# Edits to a nanobody designed against an NAD-dependent DNA ligase

Target, an actinomycete NAD-dependent DNA ligase (possibly a single domain): MTEPGGSHSKADAVTEAGEGGGALPLAGMSVVVTGAMSGPLEALTRNEMNELIERAGGKSSSSVSARTSLLVAGEKAGSKRAKAEALGVRIITSEEFATLVGDVR

Starting nanobody: DVQLQASGGGSVQAGGSLRLSCVASQNVSSMELLGWYRQVPGSQRERVALIIGDIPLYAGSVEGRFTISRDNAKNSIYLQMNNLKPEDSAVYYCRAYLGQIYWGQGTQVTVSS

The site is largely helical, with nonpolar target residues (Pro40, Leu41, Ala43, Leu44, Leu52, Val101) beside charged ones (Glu48, Glu51, Arg55). The nanobody initially meets it through its three complementarity-determining regions (CDRs) and some framework residues. Numbering is sequential along each chain rather than by an antibody scheme.

All structures and changes in binding described here are predictions, not measurements. Each variant is compared with the parent, the best design up to that point.

## Y97L/I101V

In the binder's CDR3, Tyr97 rests on target Pro40, while Ile101 has no lasting contact. The modelled interface deteriorates, and the variant cannot be placed reliably. Losing an aromatic ring against the proline may matter, but the edits are not separated.

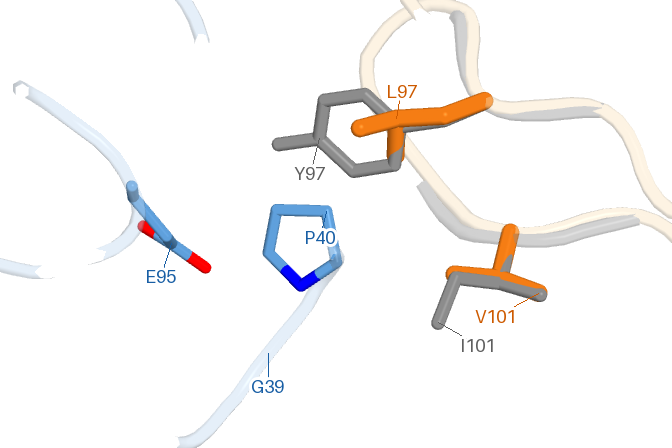
Y97L/I101V overlaid on the parent's pose near target Gly39, Pro40 and Glu95, with old side chains gray, new ones orange and target residues blue. Only one of the repeated predictions is pictured each time, with dashes for its possible hydrogen bonds; the text counts only contacts that most of the models share.

## I52W/G53N

In CDR2, binder Ile52 lies against target Leu52 and Val101, and Gly53 grazes target Gly102 and Val104. With both replaced, the modelled interface deteriorates. No dependable pose emerges, so contacts cannot show which edit is responsible.

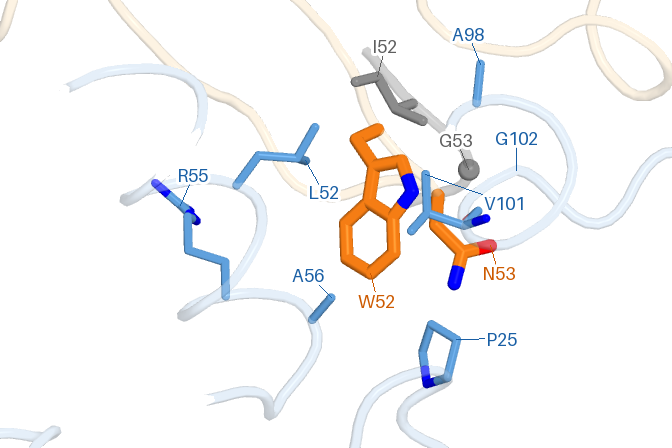
I52W/G53N near target Leu52, Arg55, Ala98, Val101 and Gly102.

## Y58L

Binder Tyr58, in CDR2, only brushes target Glu48. The modelled interface is essentially unchanged, and the parent is retained. Leucine makes no persistent contact, suggesting that this position is peripheral.

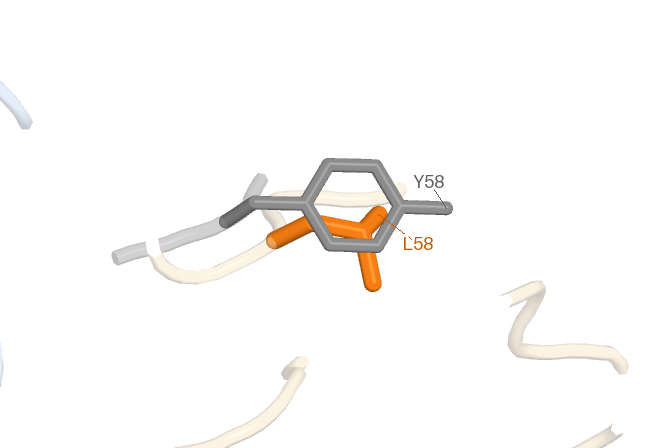
Y58L, with no target residue near enough to be drawn.

## G53D/I55Q

Binder Gly53 skims target Gly102 and Val104, while Ile55, also in CDR2, sits against target Leu52, Arg55 and Ala56. These edits cause the modelled interface to deteriorate, leaving the pose uncertain. Charged and long polar side chains may suit this mostly nonpolar surface poorly, although neither is tested alone.

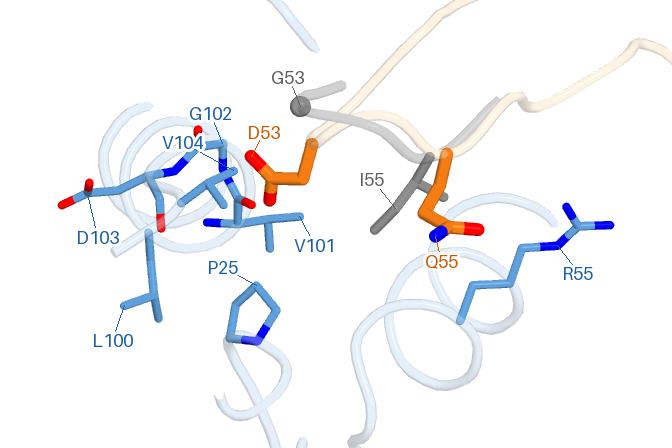
G53D/I55Q overlaid on the parent's pose near target Arg55, Val101, Gly102, Asp103 and Val104.

## I101D

Binder Ile101 has no regular partner on the target. The modelled interface improves, and this variant becomes the parent. Aspartate also stays out of contact, but binder Glu32 now meets target Thr99 and binder Arg95 meets target Pro40. The effect appears indirect, and the contacts do not reveal its cause.

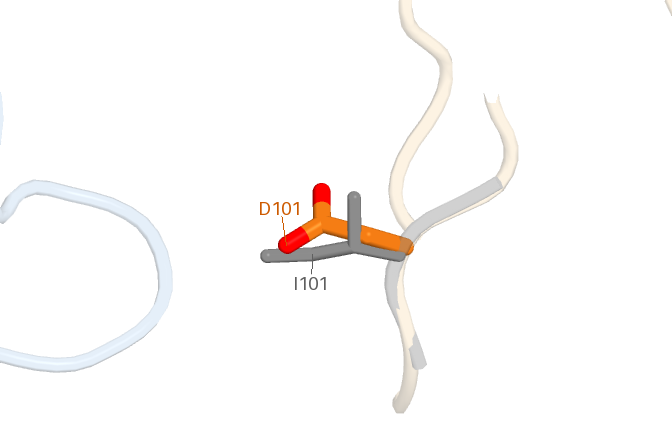
I101D, with the old binder overlaid on the new pose and no target residue near enough to be drawn.

## I55T

Binder Ile55 covers target Leu52, Arg55 and Ala56. On changing it to threonine, the modelled interface deteriorates. Thr55 keeps target Leu52 and Arg55 but loses Ala56, and framework Arg47 leaves target Ala43. In this pose, the smaller side chain seems to give up packing without finding a hydrogen bond in return.

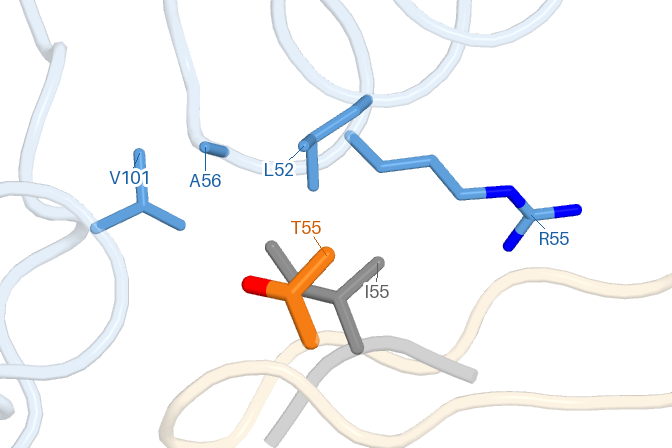
I55T beside target Leu52, Arg55, Ala56 and Val101.

## Y97F

Binder Tyr97 lies on target Pro40, and the edit removes only its hydroxyl. The modelled interface deteriorates. Phe97 still touches the proline, but binder Leu33 loses target Leu41 and binder Arg47 loses target Ala43. The local contacts do not explain these more distant losses.

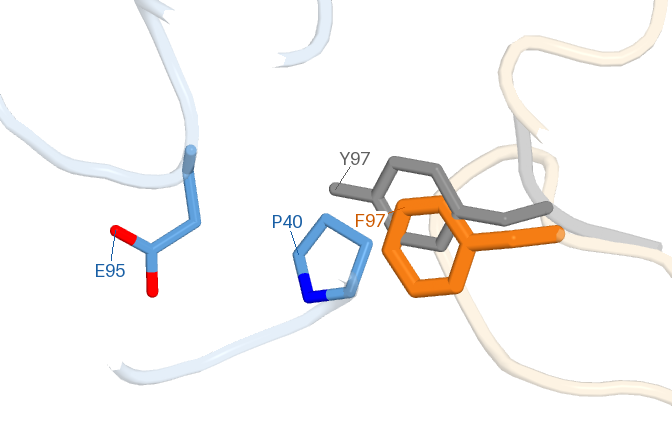
Y97F beside target Pro40 and Glu95.

## L33Q/P56S

Binder Leu33, in CDR1, contacts target Pro40 and Leu41. Pro56, in CDR2, leans on target Arg55 and hydrogen-bonds to it through the backbone. Here the modelled interface deteriorates sharply, with no trustworthy pose. A polar amide on a hydrophobic patch is a plausible cause, though a more flexible CDR2 could contribute.

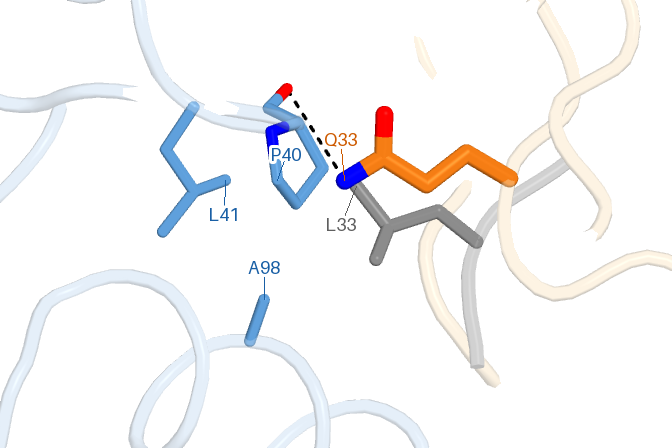
The L33Q edit near target Pro40, Leu41 and Ala98.

## I52F/G53F

Binder Ile52 contacts target Leu52 and Val101, while Gly53 lightly touches target Val101 and Gly102. The modelled interface improves, and both edits are carried forward.

The pose shifts. Binder Phe52 spans target Pro40, Leu41, Leu44 and Leu52, and Phe53 meets target Pro40 and Gly102. Binder Glu32 moves from target Thr99 to Pro40, binder Leu33 moves from target Pro40 to Ala43, and binder Arg47 packs against target Glu48. The rings probably cover the hydrophobic surface more fully, but the gain can be assigned only to the pair.

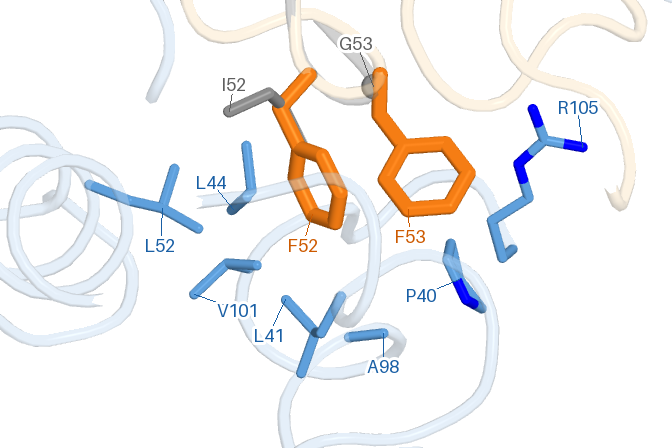
I52F/G53F near target Pro40, Leu41, Leu44, Leu52 and Val101, with the old binder overlaid on the new pose.

## D54R/Y97F

Binder Asp54, in CDR2, just reaches target Val104. Tyr97 now contacts target Pro40 and Ala43 and hydrogen-bonds to target Glu42. Together the edits improve the modelled interface, giving a new parent.

Binder Arg54 packs against target Val104, while Phe97 keeps only target Ala43. A positive charge may suit the neighborhood of target Asp103 better than a negative one. Y97F alone was unfavorable in the earlier pose, and its share here is unknown.

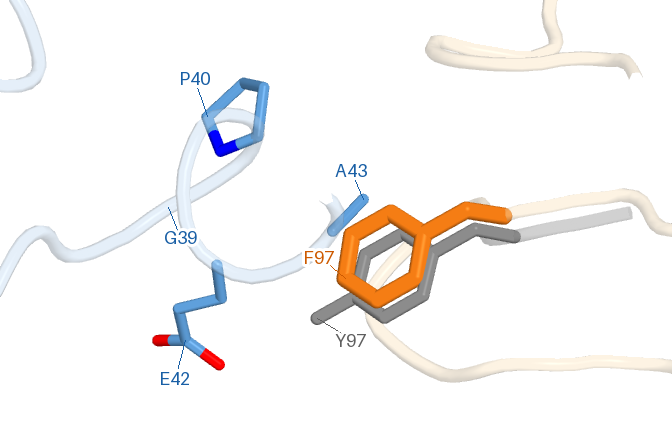
The Y97F edit near target Gly39, Pro40, Glu42 and Ala43.

## I55T

In the current parent, binder Ile55 touches only target Leu52. This time the modelled interface improves, and threonine is kept.

Thr55 contacts target Leu52, Gly102 and Val104 and hydrogen-bonds to the target backbone from Val101 to Val104. Binder Arg54 gains a backbone-to-backbone hydrogen bond with target Gly102, and binder Phe52 reaches target Ala98 and Gly102. Binder Leu50 releases target Leu44, while binder Leu57 and Glu63 lose their packing and salt bridge, respectively, with target Arg55. The intervening edits seem to have placed the hydroxyl within reach of backbone partners it previously lacked.

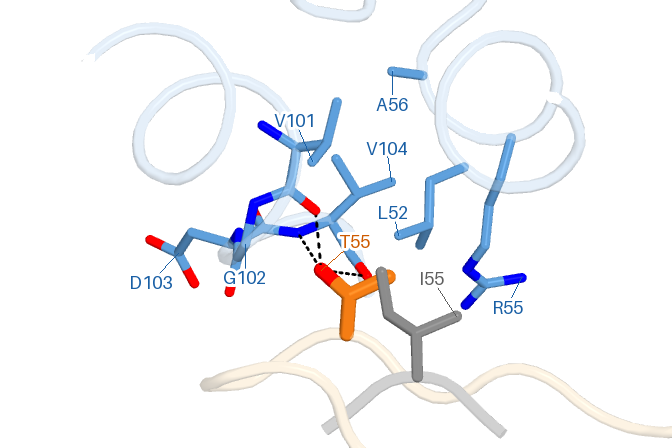
I55T among target Leu52, Arg55, Val101, Gly102, Asp103 and Val104.

## P56T

Binder Pro56 rests against target Arg55 and forms a backbone hydrogen bond with it. The modelled interface holds about level, so the parent stays. Thr56 keeps the bond but not the packing. New contacts, binder Leu57 with target Arg55 and binder Leu50 with target Glu48, may compensate.

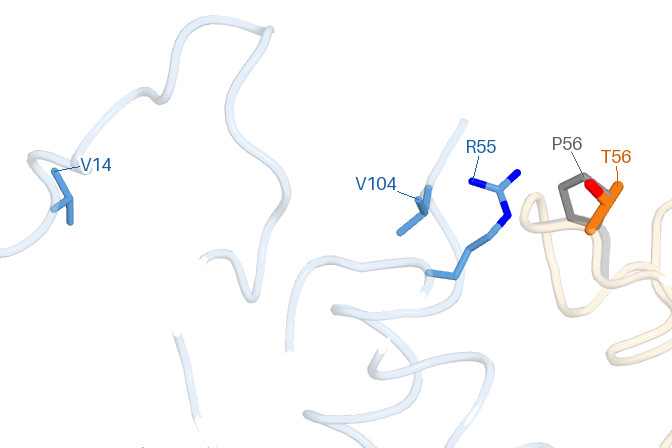
P56T near target Val14, Arg55 and Val104.

## L33V/P56T

Binder Leu33 touches target Ala43, and Pro56 packs and hydrogen-bonds with target Arg55. Little changes in the modelled interface, and neither edit is adopted. Binder Val33 still reaches Ala43 and Thr56 preserves the backbone bond, although binder Phe97 loses target Glu42. A smaller nonpolar residue appears sufficient at position 33.

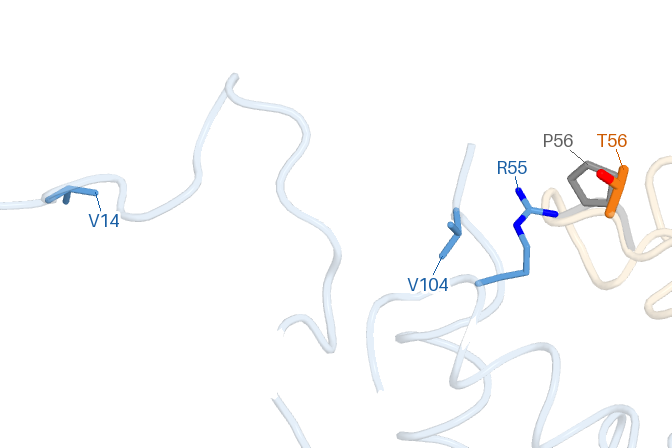
The P56T edit of L33V/P56T near target Val14, Arg55 and Val104.

## R54Y

Binder Arg54 now packs against target Asp103, forms a salt bridge with it, and shares a backbone hydrogen bond with target Gly102. With tyrosine, the modelled interface deteriorates.

Tyr54 only grazes target Gly102 and Val104, and binder Phe52 loses target Ala98, Val101 and Gly102. Binder Leu50 and Ile51 pick up target Leu44 and Ala17, respectively. The charge pair probably helps hold CDR2 against this part of the target.

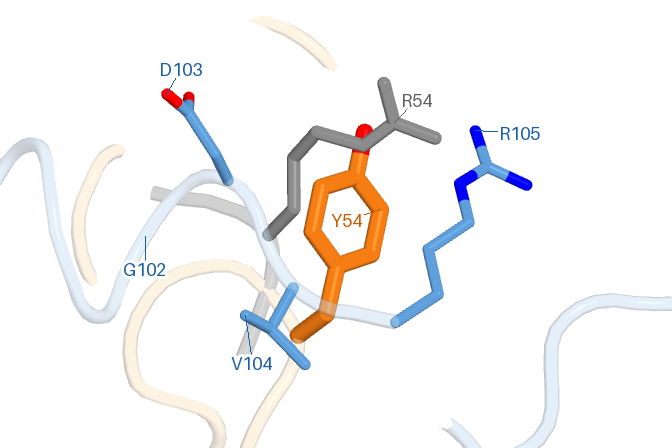
R54Y beside target Gly102, Asp103, Val104 and Arg105.

## T55V/P56D

Binder Thr55 contacts target Leu52, Gly102 and Val104 and hydrogen-bonds to the target's Val101–Val104 backbone, while Pro56 engages target Arg55. The modelled interface deteriorates greatly.

Binder Val55 keeps only target Leu52, and Asp56 keeps only the backbone bond to target Arg55. Binder Phe52 again loses target Ala98, Val101 and Gly102. Valine resembles threonine in shape but lacks its hydroxyl, so the lost hydrogen bonds are a likely cause, though aspartate may share responsibility.

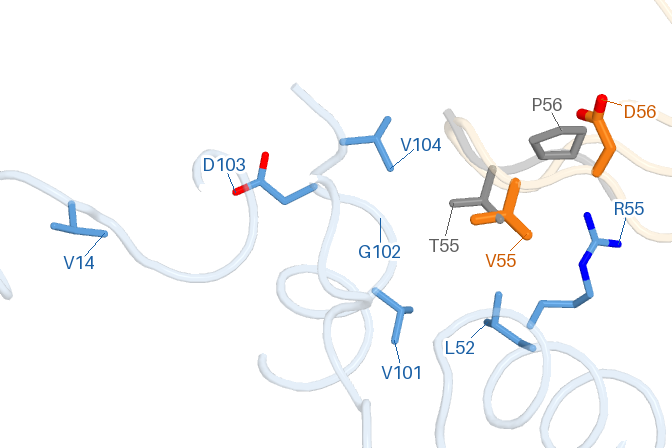
T55V/P56D near target Leu52, Arg55, Val101, Gly102, Asp103 and Val104.

## E32W

Binder Glu32, in CDR1, lies against target Pro40. A large deterioration of the modelled interface follows the edit. Trp32 still touches the proline, but the pose shifts, separating binder Leu33 from target Ala43, binder Thr55 from target Gly102, and binder Leu57 from target Glu48. The bulky indole may not fit without displacing the nanobody.

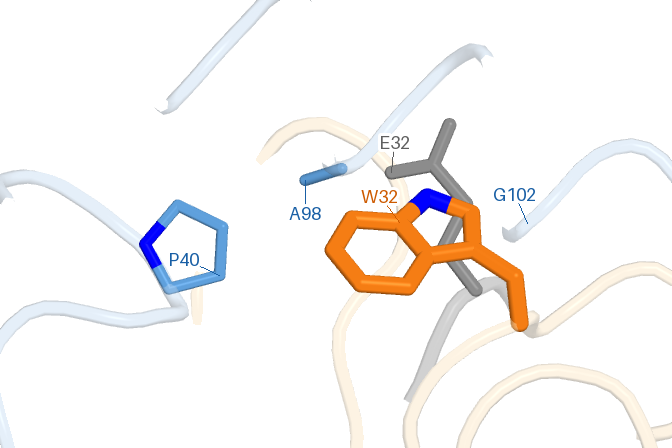
E32W near target Pro40, Ala98 and Gly102, with the old binder overlaid on the new pose.

## The final design

The best design carries I52F/G53F/D54R/I55T/Y97F/I101D. Its modelled interface is confidently placed and much improved over the start.

Final nanobody: DVQLQASGGGSVQAGGSLRLSCVASQNVSSMELLGWYRQVPGSQRERVALIFFRTPLYAGSVEGRFTISRDNAKNSIYLQMNNLKPEDSAVYYCRAFLGQDYWGQGTQVTVSS

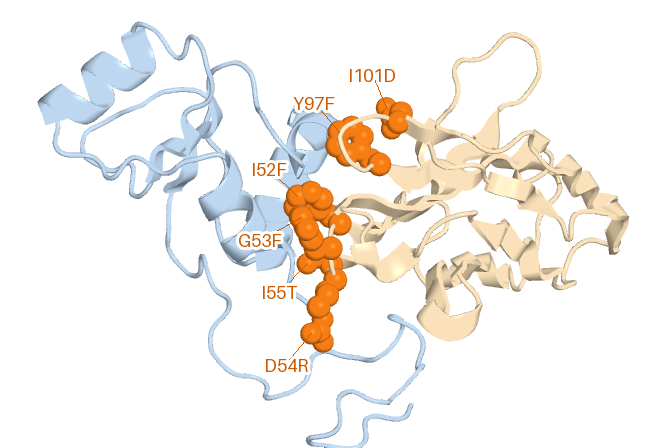
The final complex, with the target pale blue, the binder pale orange and side chains that differ from the start as orange spheres.

## What the predictions favor

CDR2 carries most of the predicted interface. The models favor phenylalanines at binder positions 52 and 53, with Phe52 covering the hydrophobic surface around target Pro40, Leu41, Leu44, Leu52 and Val101. They prefer arginine at binder position 54, paired with target Asp103. Threonine is favored at position 55, provided the pose lets it hydrogen-bond to the target's Val101–Val104 backbone.

Around this core, binder Arg47 forms salt bridges with target Glu48 and Glu51, binder Leu57 packs on those residues and target Leu52, and binder Arg95 and Phe97 meet target Ala43. Binder position 33 accepts leucine or valine, and position 56 accepts proline or threonine, keeping its backbone bond to target Arg55. Aspartate is favored at binder position 101 despite making no steady contact.

The predictions argue against tryptophan at binder position 32 and tyrosine at 54. More tentatively, since the evidence comes from paired edits, they disfavor polar side chains at 33 and 53 and removal of the hydroxyl at 55. These preferences depend on the pose, so an edit merits retesting once its neighbors change.